The starting design is a 68-residue minibinder set against TruD, the tRNA pseudouridine synthase D of Enterobacteriaceae, possibly represented here by one domain.

Target sequence: MSAARSALFNQIVAERLKKADVNQVVDGDALQLAGRGSWFVATTEELAELQRRVNDKELMITAALPGSGEWGTQREALAFEQAAVAAETELQALLVREKVEAARRAMLPVSATIKLELVG

Starting binder: SNDDNRKRWLMTAFIDEKDEHGNVIEQYTMEAILTTKQVISFLSTLLESGNAKNPEETRQQLEDLESQ

The predicted pose of the binder on its target:
């Protein structure tokens, strides 16, 4: 997996963090079953129940590792992810050219240490 | 307070991806420029989920931010 996918993933997560709580389910999110690689698309009708399952740590909200093929999100979530990296045309073209398939990664880190620097 | 909307933080998360035996198989970073309120929300979620590698350190960071 390339640094290019990780850089694009980080941009998506950063924009998501600016918008809302990192744990808030959005229409069309790709929700990963905790401890598994499988995921499914959140529907508007189920958002309240899916939010409960995320809060209970049964499901993980994901962001794309961009690449070729379907990203997995739909509707609002897909539009958000695409907009977040729209300016990175060269990196996305490289991934498609190299036939790197799109994937999902949970946005909330599993084991993380945080560094903070005041910049403004 | 209005200070939360004026300050910007570079948040860097250093993440260990582990296998089923607890061995670190990948390390990576996540970076974002966030307001104080956004950082507080993220740290709170990280602690509540049990995903902070050093929970006491992260709790102290959260308390320091909340005291501003």
């Amino acid at each position: 997996m390339s640094a290019a996918r990780s850089a694009l993933f980080n941009q998506i997560v950063a924009e998501r963090l600016k918008k809302a709580d990192v744990n808030q389910v959005v229409d069309g999110d790709a929700l990963q079953l905790a401890g598994r690689g499988s995921w499914f698309v959140a529907t508007t009708e189920e958002l309240a129940e899916l939010q409960r399952r995320v809060n209970d740590k049964e499901l993980m909200i994901t962001a794309a590792l961009p690449g070729s093929g379907e990203w997995g999100t739909q509707r609002e979530a897909l539009a958000f992810e695409q907009a977040a990296v729209a300016a990175e045309t060269e990196l996305q073209a490289l991934l498609v050219r190299e036939k790197v398939e799109a994937a999902r990664r949970a946005m909330l880190p599993v084991s993380a240490t945080i560094k903070l620097e005041l910049v403004g | 307070s209005n200070d939360d909307n004026r300050k910007r933080w570079l948040m860097t998360a250093f993440i260990d991806e582990k296998d089923e035996h607890g061995n670190v198989i990948e390390q990576y970073t996540m970076e974002a420029i966030l307001t104080t309120k956004q950082v507080i929300s993220f740290l709170s979620t990280l602690l509540e989920s049990g995903n902070a590698k050093n929970p006491e350190e992260t709790r102290q960071q959260l308390e320091d931010l909340e005291s501003q």

The binder's first strand, from Arg8 to Asp16, pairs through backbone hydrogen bonds with the target's stretch from Ser111 to Gly120. Its second strand lies against the target helix bearing Asn10, Val13, Ala14 and Leu17. Its first helix covers a largely nonpolar surface that includes the target's Val22, Pro109, Ile114 and Leu116. All structures and binding effects here are computed predictions, and experiments might show otherwise. Each step alters the reference, the best binder so far.

The first step combines Arg8Ser and Asn51Lys. Arg8 pairs with the backbone of the target's Val119 and Gly120, while Asn51, in a loop, touches Pro109 and Val110 and hydrogen-bonds to the backbones of Pro109 and Ala112. Carrying both, the binder is predicted to bind much like the reference. Lys51 gives up Pro109, but the backbone pairing survives at both positions, which may explain the tolerance.

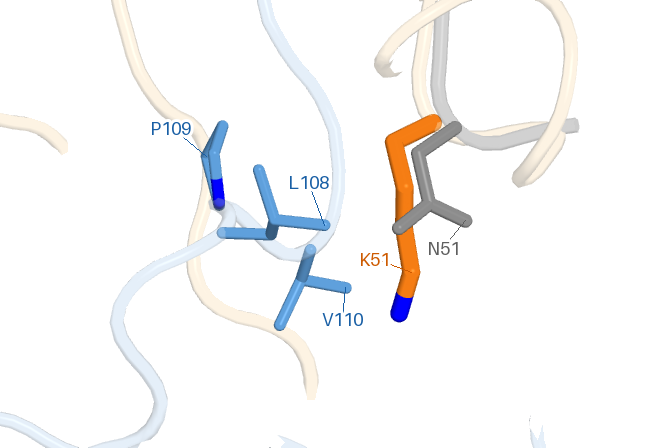
Asn51Lys beside the target's Leu108, Pro109 and Val110, with the old side chain gray, the new one orange and target residues blue. Throughout, dashed lines are the polar contacts of just the one model drawn; the discussion ignores those that don't recur across predictions.

Leu46, in the first helix, rests against the target's Ala112 and Ile114. With Leu46Met, the predicted affinity stays about where it was. The flexible methionine lies against the target's Leu108 and Pro109 instead, apparently trading one nonpolar contact for another of similar worth.

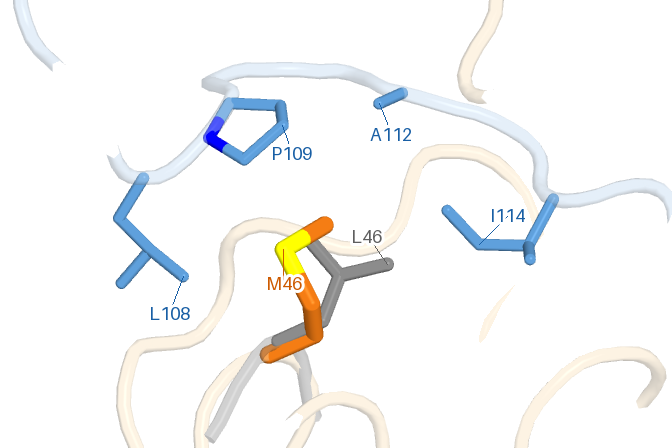
Leu46Met with the target's Leu108, Pro109, Ala112 and Ile114.

Arg8Tyr comes together with Ala32Gly, which removes a second-strand methyl group touching the target's Ala14. In this model, the pair appears to leave the binder worse at binding. Tyr8 retains arginine's backbone bonds, but Gly32 makes no lasting contact, and the binder's Met30 and Leu34 slip off the target's Val13 and Leu17. Glycine may loosen the strand, though the tyrosine cannot be cleared of a part.

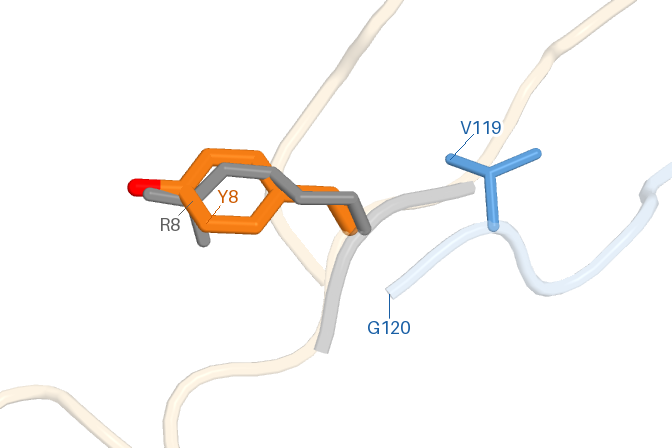
Arg8Tyr by the target's Val119 and Gly120, with the old binder overlaid on the new pose.

Lys53Leu changes a loop residue that touches the target's Ala112 and pairs with its backbone. Predicted binding afterward is essentially unchanged. Leucine keeps the pairing and extends its contacts to the target's Ser111 and Thr113, but covering these small polar residues seems to bring little.

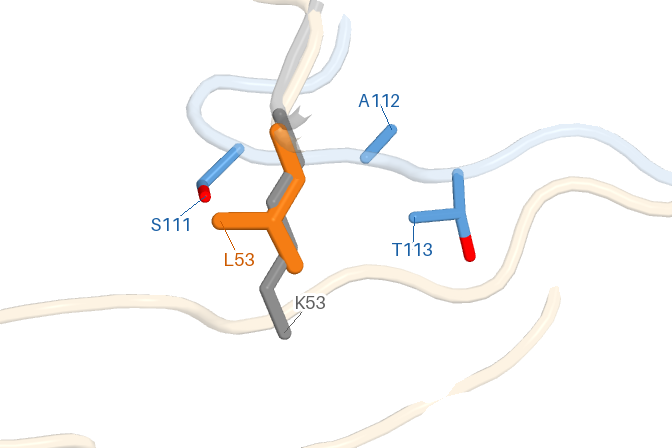
Lys53Leu with the target's Ser111, Ala112 and Thr113.

Asp16Ser and Glu26Asp alter, respectively, a backbone partner of the target's Ser111 and a salt-bridge partner of its Arg105. Carrying both, the modelled binder is probably no stronger or weaker than the reference. Both interactions persist: serine offers the same backbone, and aspartate the same charge on a shorter arm.

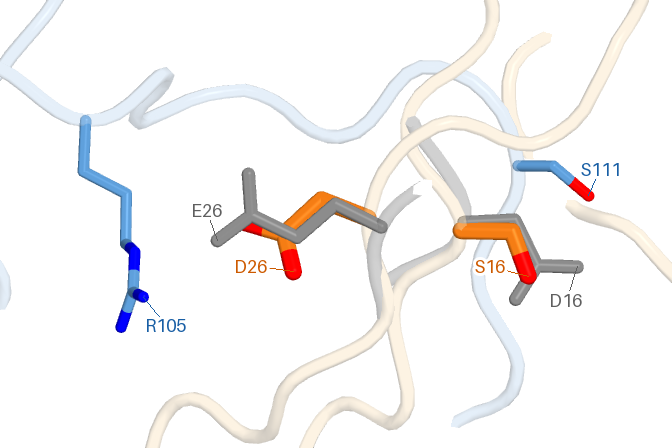
Asp16Ser and Glu26Asp with the target's Arg105 and Ser111, the old binder overlaid on the new pose.

Phe42Leu and Leu43Val shrink neighbors in the first helix. Phe42 spans the target's Leu17, Val22 and Pro109, and Leu43 meets its Ile114. With the two replacements, the computed affinity falls. Leu42 reaches only Leu17, and Val43 has no stable partner. The smaller side chains probably underfill this hydrophobic surface, although their separate costs are unknown.

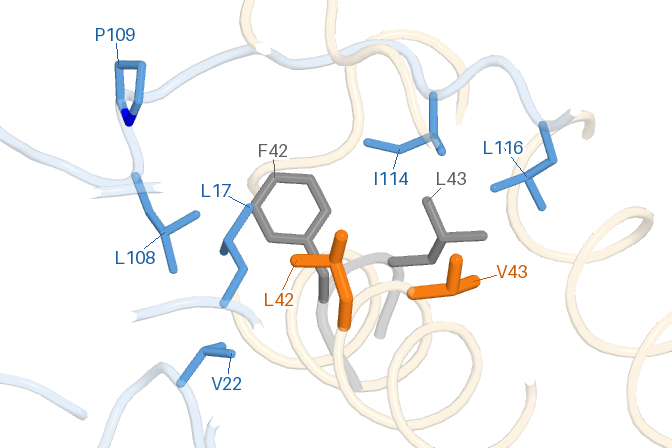
Phe42Leu and Leu43Val among the target's Leu17, Val22, Leu108, Pro109, Ile114 and Leu116.

Thr45, a turn farther along the helix, leans on the target's Val22. In this model, Thr45Ala appears to leave the binder no better or worse at binding. Alanine only grazes the target's Val22, Asn23 and Leu108, so threonine's contact seems worth little in this setting. The starting design remains the reference.

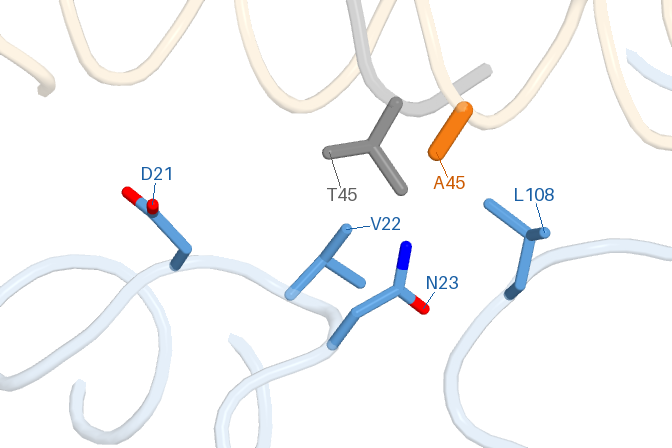
Thr45Ala near the target's Asp21, Val22, Asn23 and Leu108.

The next step joins Arg8Leu, at the position paired with the target's Val119 and Gly120, to Ser41Arg, at a helix position with no persistent target contact. Predicted binding after the pair is greatly improved, and this design becomes the reference. Leu8 keeps the same backbone bonds. Arg41 hydrogen-bonds to the backbone of the target's Leu17 and lies along Ala20 and Asp21, and the binder's Thr45 now meets Asp21 too.

Arginine's length and hydrogen-bond donors suit the exposed carbonyls and acidic residue found where a target helix gives way to a loop. That makes Arg41 the likelier source of the gain, but neither replacement is tested alone.

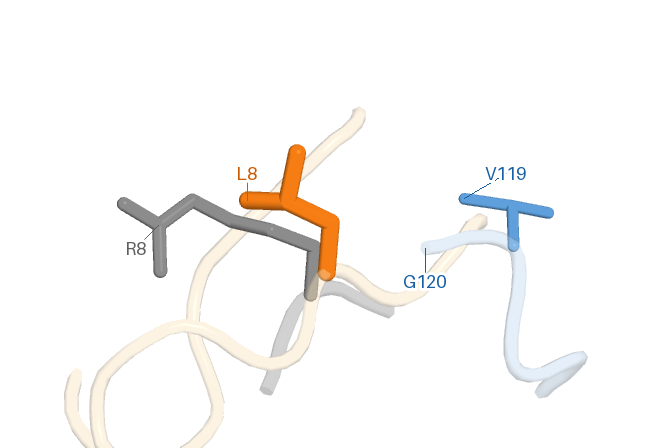
Arg8Leu beside the target's Val119 and Gly120.

Phe14 pairs with the backbone of the target's Thr113 and lays its ring against Lys115. Carrying Phe14Met, the binder is expected to bind about as well as the reference. Methionine preserves the pairing and shifts its side-chain contact to Thr113, suggesting that the ring is dispensable.

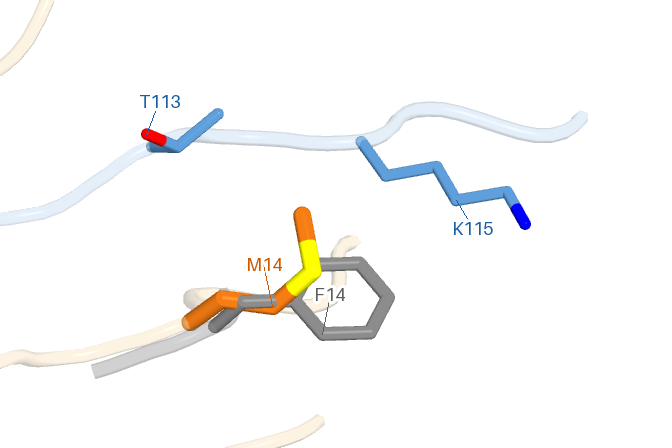
Phe14Met with the target's Thr113 and Lys115.

Thr45Ala is tried again, now in a reference where the threonine both touches and hydrogen-bonds to the target's Asp21. With this replacement, the predicted affinity falls sharply. Alanine has no hydroxyl to offer and merely brushes the target's Val22 and Asn23. The same replacement was neutral earlier, so Thr45 seems to matter once its surroundings let it engage Asp21.

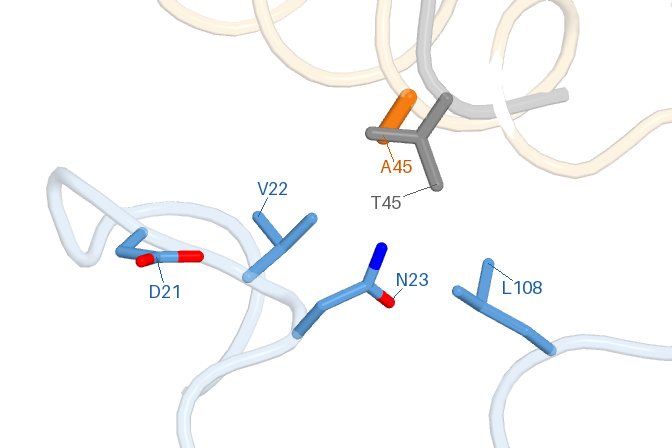
Thr45Ala in the newer reference, near the target's Asp21, Val22, Asn23 and Leu108.

Gln38, early in the first helix, lies against the target's Lys18 and hydrogen-bonds to its backbone. In this model, Gln38Trp appears to leave the binder far worse at binding. Tryptophan loses Lys18 and scarcely reaches the target's Asp21. The binder's Arg41 gains a salt bridge to Asp21 but loses its bond to Leu17 and its close fit along the loop. The bulky ring probably disrupts a polar arrangement that the salt bridge cannot replace.

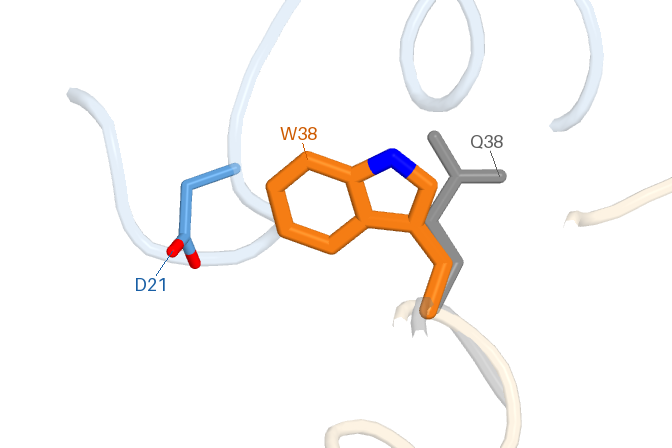
Gln38Trp near the target's Asp21, with the old binder overlaid on the new pose.

Phe14Ile is combined with Glu57Lys. The binder's Phe14 contacts the target's Thr113 and Lys115, whereas its Glu57, in the second helix, only skims Thr113. Binding after both replacements is, by prediction, about the same. Isoleucine, well suited to strands, keeps phenylalanine's contacts. The new lysine finds no regular partner, consistent with a peripheral position.

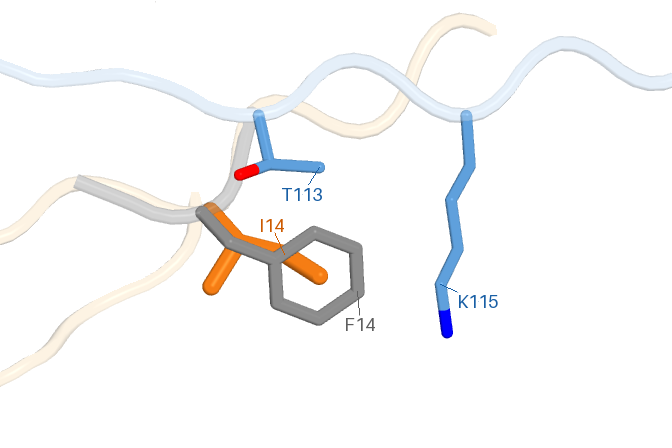
Phe14Ile with the target's Thr113 and Lys115.

Leu10 pairs with the backbone of the target's Glu117. Carrying Leu10Val, the binder is probably no different from the reference in predicted strength. Valine holds the pairing and adds a contact with the target's Val119, so here too the backbone seems to matter more than the exact side chain.

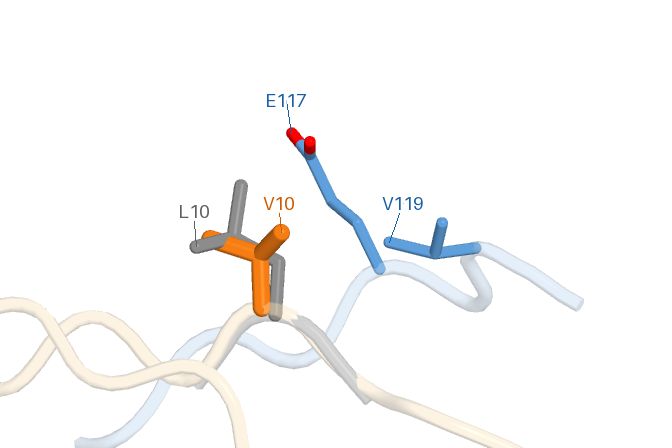
Leu10Val with the target's Glu117 and Val119.

Leu34, in the second strand, sits against the target's Leu17. With Leu34Lys, the modelled affinity drops steeply. Lysine hydrogen-bonds to the backbone of the target's Lys18 but gives up Leu17, and the binder's Thr29 and Met30 lose the target's Asn10. A charged group is probably a poor substitute for leucine against this nonpolar patch, even when it finds a bond.

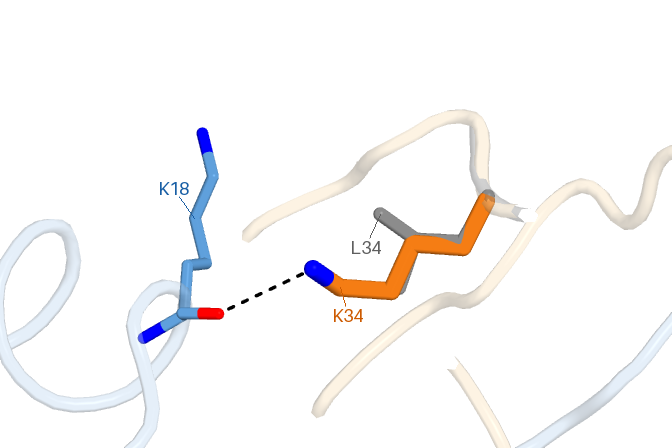
Leu34Lys by the target's Lys18, with the old binder overlaid on the new pose.

Ser49, in the first helix, hydrogen-bonds through its backbone to the target's Lys57. In this model, Ser49Ile appears to leave the binder worse at binding. Isoleucine keeps that bond and adds the target's Leu108, but the binder's Arg41 and Leu46 lose their packing against Asp21 and Ala112. The branched side chain may shift the helix and cost more than it contributes.

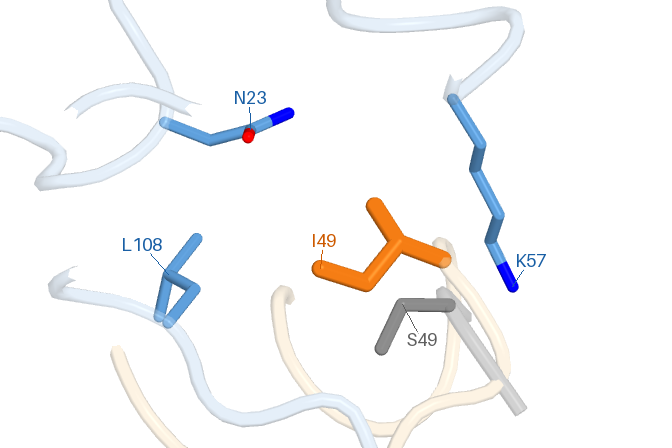
Ser49Ile with the target's Asn23, Lys57 and Leu108.

Ile15, in the first strand, touches the target's Pro109, and Ile15Val shortens it by one carbon. Predicted binding afterward is improved, and this design becomes the reference. Valine still meets Pro109. The binder's Glu26 and Tyr28 regain the target's Arg105 and Met30 moves from Asn10 to Phe9, while Phe42 and Leu46 lose Ile114 and Ala112. A smaller residue may let the strands settle better, but the contacts do not clearly explain the gain, since those with Arg105 also appear with Ser49Ile.

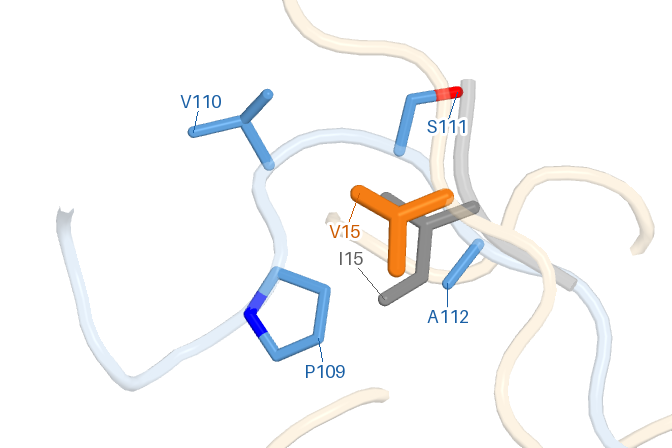
Ile15Val with the target's Pro109, Val110, Ser111 and Ala112.

Leu10Phe and Ala32Lys enlarge residues that contact the target's Glu117 and Ala14, respectively. Carrying both, the binder is predicted to be much weaker than the reference. Phe10 keeps the backbone pairing, while Lys32 moves to the target's Val13. The binder's Met30 loses Val13, and its Gln38 loses Lys18. A long, charged residue plausibly crowds the space that alanine fits, though the phenylalanine may share responsibility.

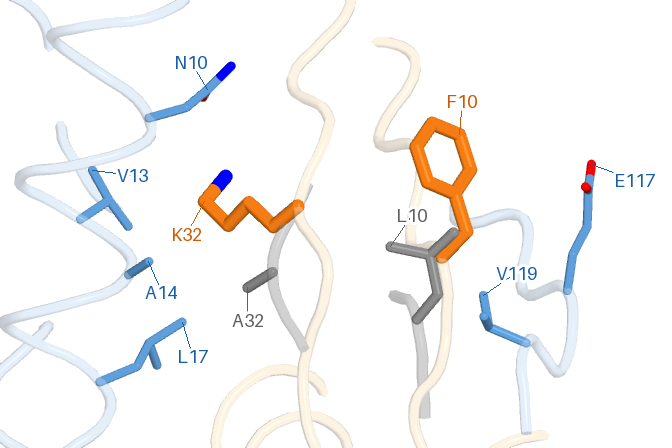
Leu10Phe and Ala32Lys with the target's Asn10, Val13, Ala14, Leu17, Glu117 and Val119.

The best design overall carries Arg8Leu, Ile15Val and Ser41Arg. It is predicted to bind far better than the starting design, with a confidently modelled interface.

Final binder: SNDDNRKLWLMTAFVDEKDEHGNVIEQYTMEAILTTKQVIRFLSTLLESGNAKNPEETRQQLEDLESQ

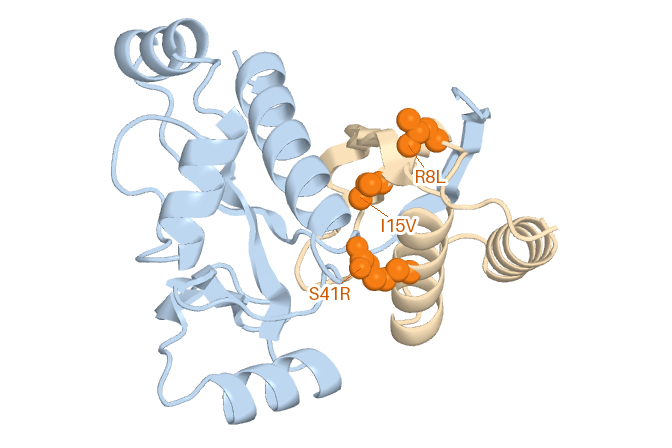
The final complex, with the target pale blue, the binder pale orange and the side chains that differ from the start as orange spheres.

The predictions favor a binder whose strand pairs with the target from Ser111 to Gly120. This pairing accepts varied side chains at binder positions 8, 10, 14 and 16, while valine is preferred to isoleucine at 15, against the target's Pro109. They also favor a well-filled hydrophobic contact: Leu34 on the target's Leu17, and large nonpolar residues such as Phe42 and Leu43 over its Val22, Pro109 and Ile114. Alanine appears to suit binder position 32, since both designs that replace it fare worse, though each has a second change.

Where the target's helix ends, from Leu17 to Asp21, the predictions favor well-placed hydrogen-bond donors, supplied by the binder's Gln38, Arg41 and Thr45. They weigh against a bulky ring at 38, a lysine at 34, an isoleucine at 49, shrinking 42 and 43 together, and removing the hydroxyl at 45 once it engages the target's Asp21.